The target was the phosphomevalonate dehydratase small subunit-like domain-containing protein from the Bacteroidota/Chlorobiota group.

Target sequence: MKNFNVRKIVRGNVSGEAVVLPGSFSFLGDVDMNTSEIISADSPEKGNFIKDKILIYKDTKGSSGGMVVLMTMAKKGIAPKAIATVKPVDYNLAEGAILTKVPFVCEPDGDILNEIKTGDFVYFNSDEGIISVD

Starting minibinder sequence: METTIEEGLKHFEKVEKLVDKFADLREKIQKRKGATKAELKELKELRKKINDSFSYEYVIEYIKKQ

Predicted complex (target, then binder):
């Protein structure tokens, strides 16, 4: 089992299947907020769904869409189960995660994008600031 | 400034009402498979209002308590 220490943004302990994106992600542009499908043509995970997934990516691109999309998806019951980003927190997304109680962490102390793969089962312990993968 | 649980609840209520309007309009447009010029303008205005309701101070104080 591999552990990563992370910075806590929104606490919560969950587990589930990871969706891992190697780069930046835009909630406004890269996902269909009515279905949770990744729709961006240049995404390696195009056609996958983020509903109930542990979503892991580098950083949030664009400065103004994360809050509204995450809140819309949560209202529809299709939000990610948790979010982890490599780069420091995007505050617009953080507000959305706070208001929807979606666990959110950032700044892992290891190469999480290469050590966790889409489909891996992840233990997300943001109460203690730890992400674990088998 | 006020960074209490009360301030958080007032903030949430305001944002939730705006998000409800945005989500309902998006769903209406998607079901009809088309938006009018007025609806596109309304979506843009709602998104701006939601982003303008963003409280950096609230988020910073919340994160400090984690």
């Amino acid at each position: 089992m591999k552990n990563f220490n992370v910075r806590k943004i929104v606490r919560g302990n969950v587990s589930g299947e990871a969706v891992v994106l190697p780069g930046s992600f835009s909630f406004l542009g890269d996902v269909d907020m009515n279905t949770s499908e990744i729709i961006s043509a240049d995404s390696p995970e195009k056609g996958n769904f983020i509903k109930d997934k542990i979503l892991i990516y580098k950083d949030t691109k664009g400065s103004s869409g994360g809050m509204v999309v995450l809140m819309t998806m949560a209202k529809k019951g299709i939000a990610p189960k948790a979010i982890a980003t490599v780069k420091p927190v995007d505050y617009n997304l953080a507000e959305g995660a706070i208001l929807t109680k979606v666990p959110f962490v950032c700044e892992p102390d290891g190469d999480i994008l290469n050590e966790i793969k889409t489909g891996d089962f992840v233990y997300f312990n943001s109460d203690e600031g730890i992400i674990s993968v088998d | 400034m006020e960074t209490t649980i009360e301030e958080g609840l007032k903030h949430f209520e305001k944002v939730e009402k705006l998000v409800d309007k945005f989500a309902d309009l998006r769903e209406k447009i998607q079901k009809r498979k088309g938006a009018t010029k007025a609806e596109l303008k309304e979506l843009k205005e709602l998104r701006k209002k939601i982003n303008d309701s963003f409280s950096y101070e609230y988020v910073i104080e919340y994160i400090k308590k984690q």

Binding was never measured, and all structures and outcomes described here are computational predictions.

Once Q30R was introduced in the first trial, the predicted interaction with the target persisted essentially unaltered. Gln30, in helix 1 of the binder, had both touched and hydrogen-bonded to target Asn34. Arginine kept the contact without the bond, which suggested that this bond contributed little. The starting design remained the current lead.

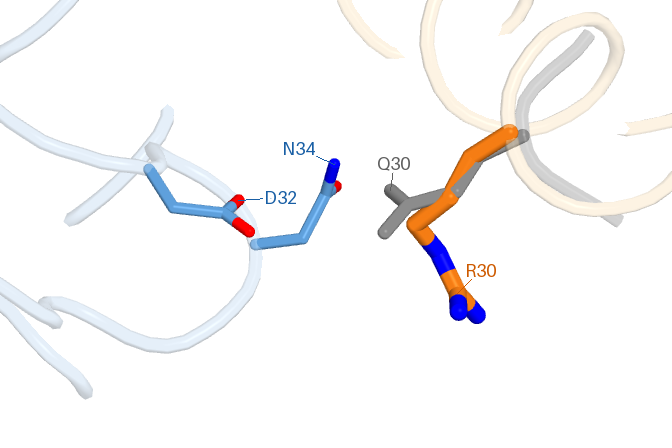
Q30R beside target Asp32 and Asn34, with the old side chain in gray, the new one in orange and target residues in blue. These views use one predicted model apiece and draw its polar contacts as dashes; only those that persist from model to model count as bonds in the text.

With F12A in place, predicted binding was far stronger than for the starting design, and this variant became the current lead. Phe12 in helix 1 had rested against target Leu99, which alanine scarcely reached. However, binder Tyr58 now packed against target Glu95 and Leu99, and binder Arg26 replaced Gln30 as the hydrogen-bond partner of target Asn34, although binder Asn51 lost its bond to the backbone of target Ser64. The bulky phenylalanine may have been keeping Tyr58 from settling onto the target.

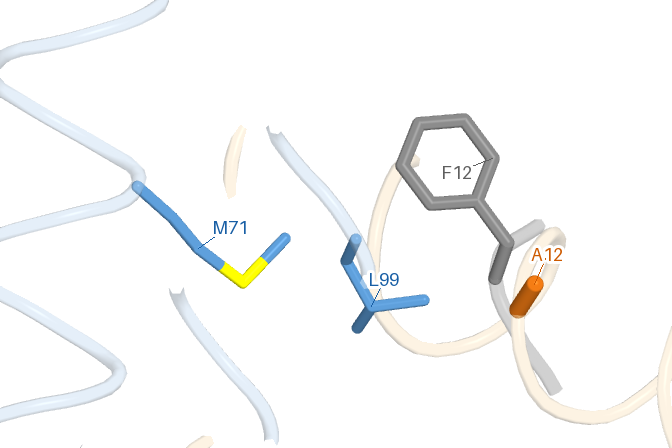
F12A with target Met71 and Leu99.

In the D20Q variant, the modelled interaction was weakened, and the edit was dropped. Asp20 in helix 1 had formed a salt bridge with target Lys75. Glutamine still touched the lysine and hydrogen-bonded to it, but a neutral amide probably could not replace the attraction between opposite charges. Packing was also lost between binder Ala23 and that lysine, and between binder Phe54 and target Met67.

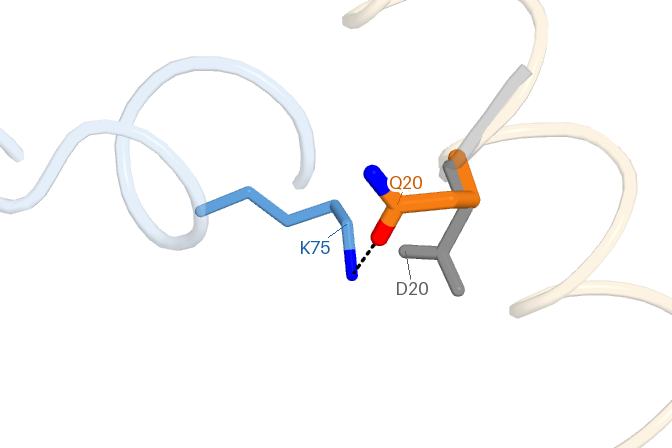
D20Q with target Lys75.

Once R26Q was made, predicted binding stayed about the same, and the current lead was retained. Arg26 in helix 1 had lain against target Met33 and hydrogen-bonded to target Asn34, whereas the shorter glutamine only grazed them. These contacts with a target loop appeared dispensable, though new packing of binder Val15 against target Met67 may have offset their loss.

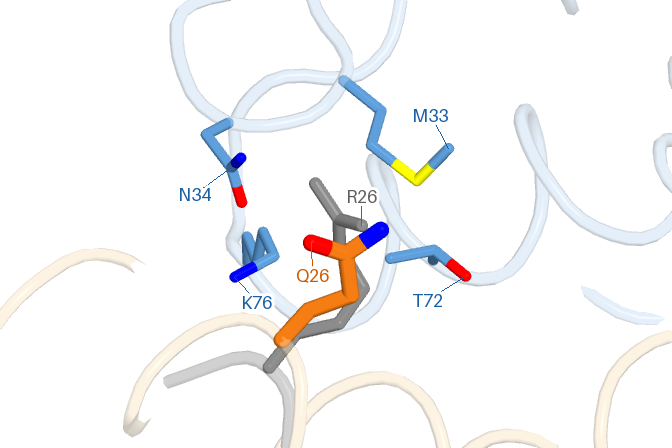
R26Q with target Met33, Asn34, Thr72 and Lys76.

With Y58H in place, computed binding was far weaker than for the current lead. Tyr58 in helix 3 had covered target Glu95, Ile98 and Leu99, but histidine made no lasting contact. The binder shifted, and its Val15 parted from target Leu99. A smaller, more polar ring presumably could not fill this largely hydrophobic patch.

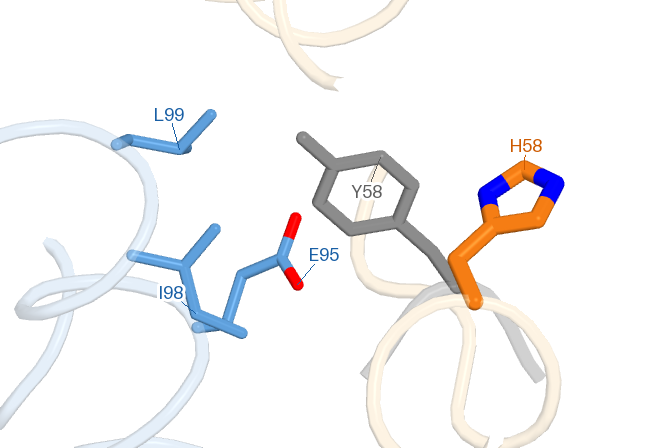
Y58H with target Glu95, Ile98 and Leu99.

In the variant combining H11R and Y62H, the predicted interaction was greatly weakened. In helix 1, His11 had packed against and hydrogen-bonded to target Glu95, and arginine formed a salt bridge instead. In helix 3, Tyr62 had spanned target Val10 and Ile98, while histidine reached only Ile98. Lost packing may have outweighed the new charge pair, but the effects of the two edits could not be separated.

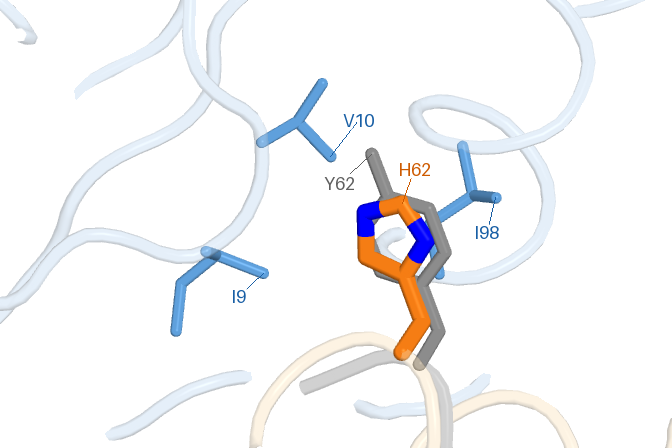
Y62H with target Ile9, Val10 and Ile98.

Once V59L was introduced, the modelled interaction weakened sharply. Val59 in helix 3 had nestled among target Tyr91, Glu95 and Ile98, and with leucine the binder could no longer be placed reliably. Because both side chains are hydrophobic, the likely cause was steric, with the longer leucine overfilling a space suited to valine.

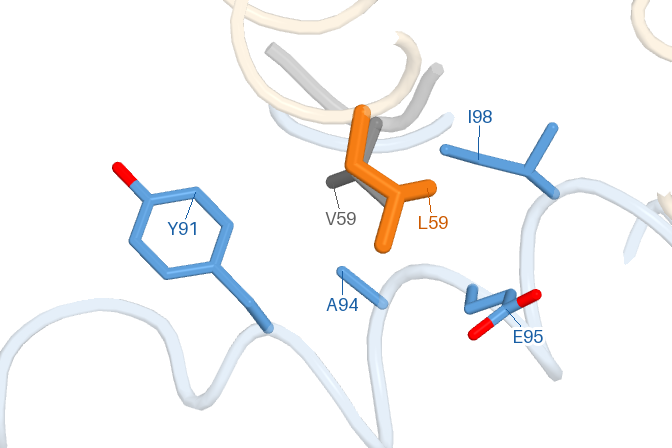
V59L with target Tyr91, Ala94, Glu95 and Ile98.

With Q30T in place, predicted binding was about the same as for the current lead, and the edit was not kept. Binder Gln30 had leaned on target Asn34, which the shorter threonine only brushed. Tolerance of both a long, charged residue and a short, polar one implied that little depended on this position.

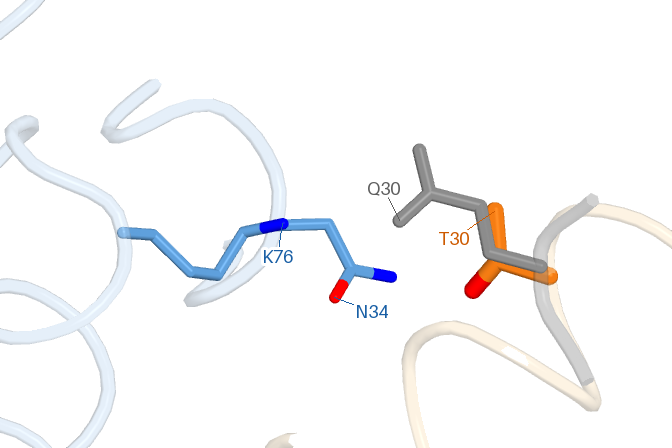
Q30T with target Asn34 and Lys76.

In the I50F variant, the computed interaction was greatly weakened. Ile50 in helix 2 had contacted target Val68, and phenylalanine reached target Met67 as well. In helix 1, however, Val15 lost its packing against target Leu99, as did Asp20 and Ala23 against target Lys75. The larger ring may have acted as a wedge, gaining local contact at the expense of the neighbouring helix.

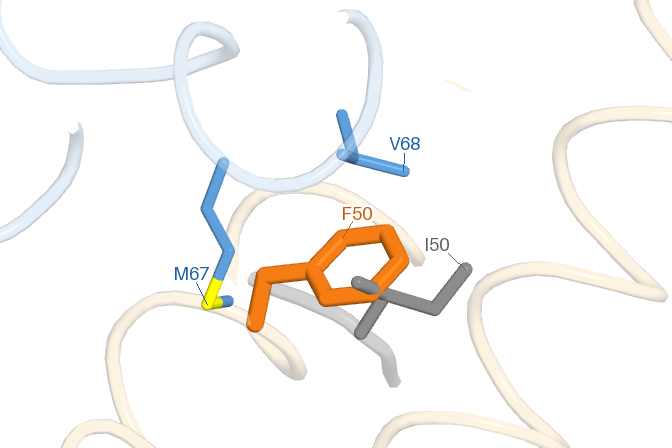
I50F with target Met67 and Val68.

Once Q30R and I60K were introduced together, predicted binding fell steeply. Binder Arg30 touched target Asn34 as glutamine had, although the hydrogen bond from binder Arg26 to that residue disappeared. Ile60 in helix 3 had packed against target Tyr91, which lysine hardly met. Since Q30R alone had been neutral in the starting design, replacing a hydrophobic contact with a charge at position 60 was the likelier cause.

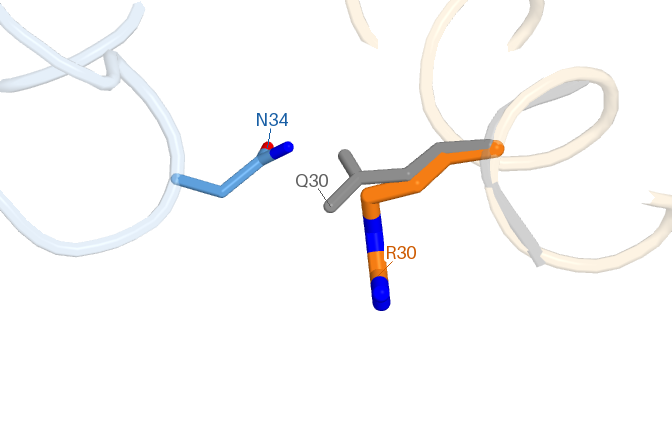
Q30R with target Asn34, the old binder superimposed on the new pose.

With F22I in place, binding was predicted to be far weaker than for the current lead. Phe22 in helix 1 had lain across target Val68 and Thr72, whereas the variant had no dependable placement from which to read contacts. Hydrophobicity alone seemed insufficient, perhaps because the branched isoleucine lacked the reach and flat face of the ring.

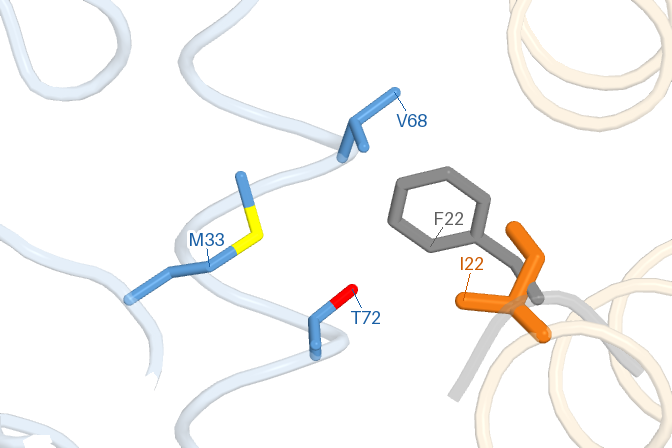
F22I with target Met33, Val68 and Thr72, the variant superimposed on the earlier design's pose.

In the variant carrying A12F and V15E, both in helix 1, the modelled interaction was greatly weakened. Val15 had packed against target Met71 and Leu99, while glutamate touched target Met67 and brought its negative charge close to target Glu95. The restored Phe12 pressed on target Glu95 and Leu99, and binder His11 lost its hold on Glu95. Charge repulsion and renewed crowding could both have contributed.

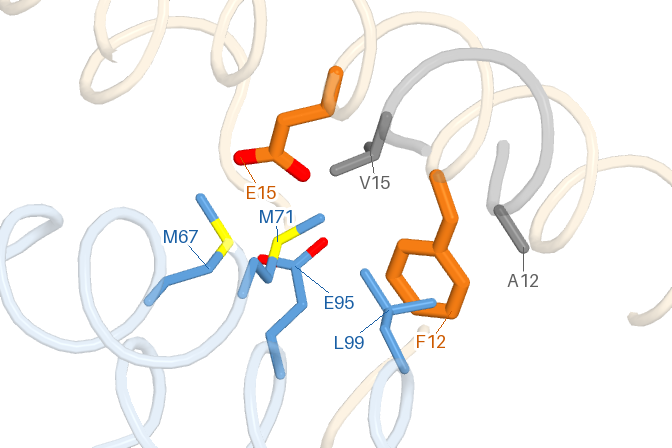
V15E and A12F with target Met67, Met71, Glu95 and Leu99.

Once V19M and N51F were introduced, the predicted interaction weakened severely. Val19 in helix 1 had rested on target Met71, and Asn51 in helix 2 had only skimmed target Ser64, Met67 and Val68. Both edits added bulk, so crowding was plausible, but the variant's position on the target was too uncertain for contacts to explain the result.

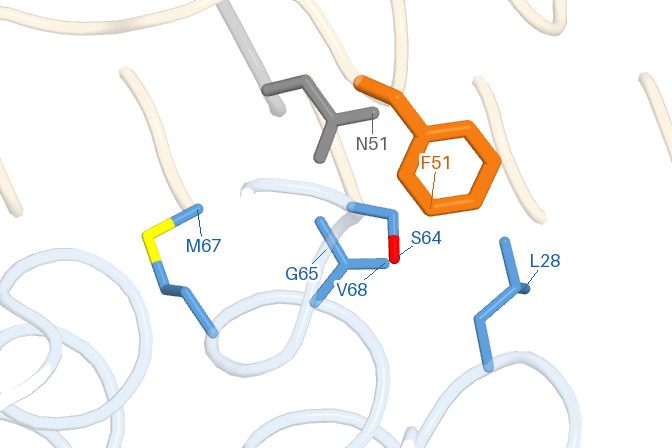
N51F with target Leu28, Ser64, Gly65, Met67 and Val68.

With F54K and Y56I in place, computed binding was far weaker than for the current lead. Phe54, in the loop before helix 3 of the binder, had sat among target Met67, Tyr91, Asn92 and Glu95, where lysine found no stable partner. At binder position 56, isoleucine preserved the contact of tyrosine with target Tyr91. The contacts therefore pointed to the missing Phe54 ring, although neither edit was tested alone.

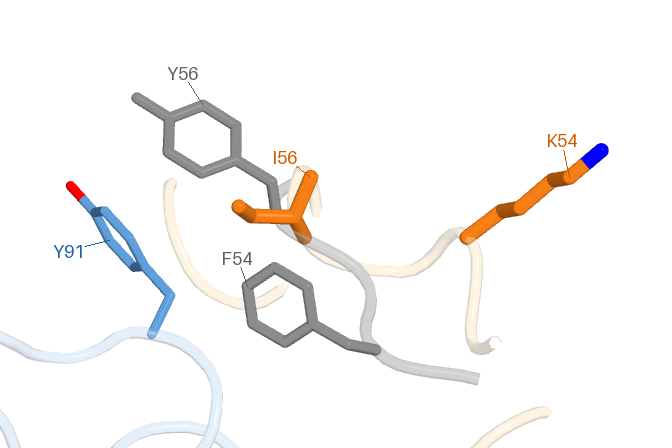
F54K and Y56I with target Tyr91, the old binder superimposed on the new pose.

In the S55N variant, the predicted interaction was weakened. Binder Ser55, in the same loop, had hydrogen-bonded to target Glu95 through its backbone, and asparagine did likewise. Nearby, however, binder Phe54 lost contact with target Met67, and binder Tyr58 with target Glu95. The small serine may have supported a loop shape that positioned both rings.

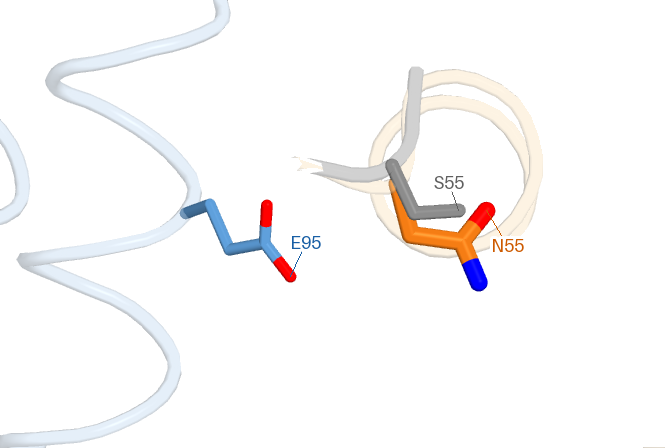
S55N with target Glu95.

Once F22Y and F54S were introduced, modelled binding dropped sharply. Binder Tyr22 kept the contact with target Val68 but exchanged target Thr72 for Met33. Binder Ser54 offered a hydrogen bond to target Glu95 in place of the broad packing of phenylalanine. This again fitted a need for a large nonpolar group at position 54, though the added hydroxyl at position 22 could also have been costly.

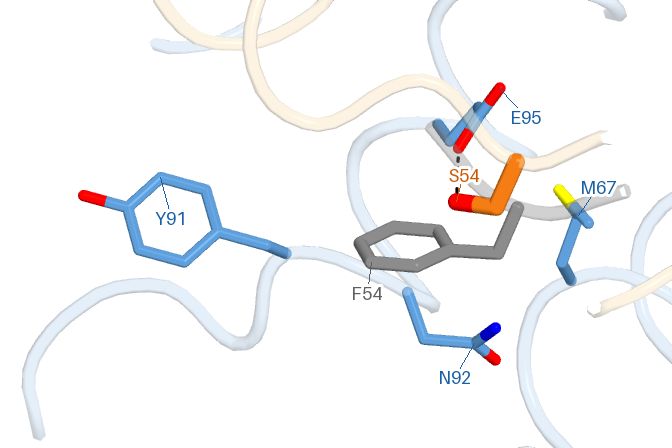
F54S with target Met67, Tyr91, Asn92 and Glu95.

With G8S and N51Q in place, predicted binding was stronger, and both edits joined F12A in the current lead. In helix 2, the longer Gln51 packed against target Ser64, which asparagine had only skimmed, and elsewhere binder Val15 gained contact with target Met67. Position 8 had no persistent target contact before or after, although serine might have steadied helix 1 relative to the flexible glycine. Either edit, or both, could have produced the gain.

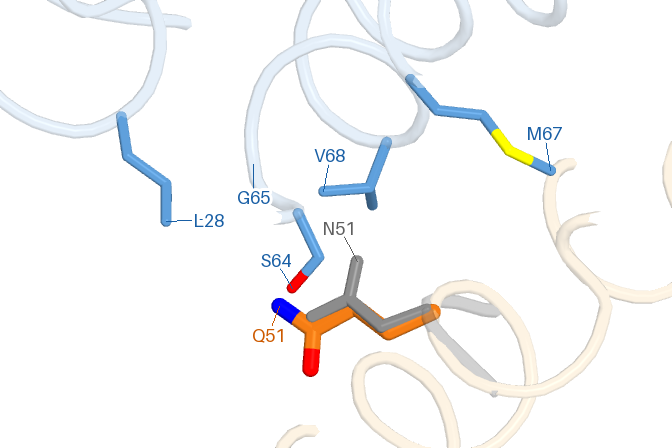
N51Q with target Leu28, Ser64, Gly65, Met67 and Val68.

In the Y58W variant, the computed interaction was greatly weakened. Tryptophan met target Glu95, Ile98 and Leu99 just as tyrosine had, but the binder moved. Its His11 lost both packing and hydrogen bonding to target Glu95, which bonded to binder Ser8 instead, and its Val15 slid from target Met67 to Val68. The larger ring apparently fitted only by displacing helix 1.

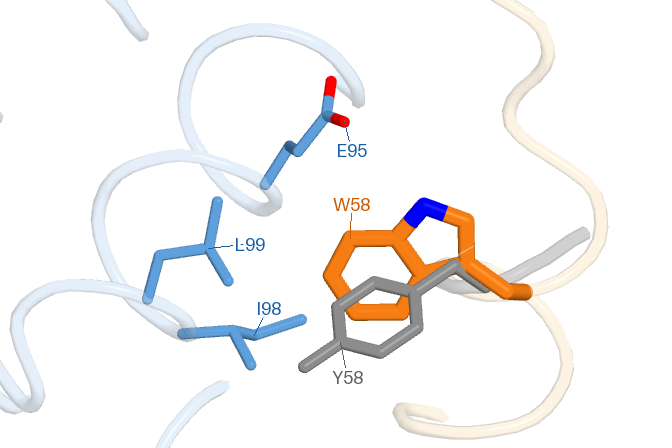
Y58W with target Glu95, Ile98 and Leu99.

Once A12F and Q30R were introduced, the predicted interaction weakened greatly. Binder Phe12 and Arg30 packed against target Leu99 and Asn34, respectively, where alanine and glutamine had made only glancing contact. Meanwhile, binder Tyr58 withdrew from target Glu95 and Leu99, and binder Arg26 lost its bond to target Asn34. This reversal of the gains from F12A, together with the earlier neutrality of Q30R, implicated the phenylalanine.

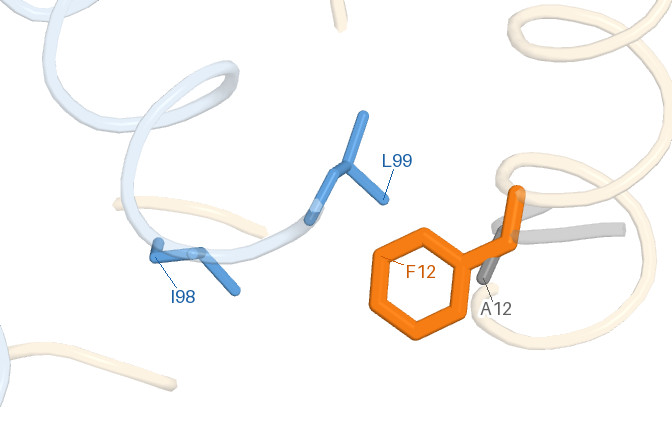
A12F with target Ile98 and Leu99.

The best design overall carried G8S, F12A and N51Q. It was predicted to bind far better than the starting design, and its interface was modelled with confidence.

Final sequence: METTIEESLKHAEKVEKLVDKFADLREKIQKRKGATKAELKELKELRKKIQDSFSYEYVIEYIKKQ

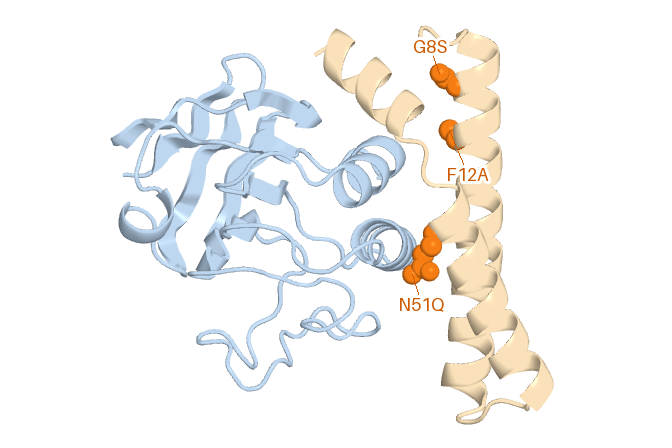
The whole final complex, with the target in pale blue, the binder in pale orange and the side chains that differ from the start as orange spheres.

Taken together, the predictions favored closely sized hydrophobic side chains against the target helix bearing Tyr91, Glu95, Ile98 and Leu99. On the binder, this meant tyrosine at 58 rather than histidine or tryptophan, valine at 59 rather than leucine, and a small residue at 12, apparently to leave room for Tyr58. Serine was preferred to asparagine at 55 in the adjoining loop. Paired edits suggested, less directly, keeping phenylalanine at 54, tyrosine at 62, nonpolar residues at 15 and 60, and histidine at 11 as a partner for target Glu95.

Against the target helix running through Met67, Val68, Met71 and Lys75, the predictions favored binder phenylalanine at 22, isoleucine at 50 and a negative charge at 20. Binder Ser8 and Gln51 were favored as a pair, while positions 26 and 30 tolerated the polar replacements tried singly. The changes to avoid were added bulk at snug positions, the loss of well-seated aromatic rings, and probably new charges on hydrophobic patches or an acid beside target Glu95. An extra contact at the edited residue was no assurance of better predicted binding when its neighbours lost theirs.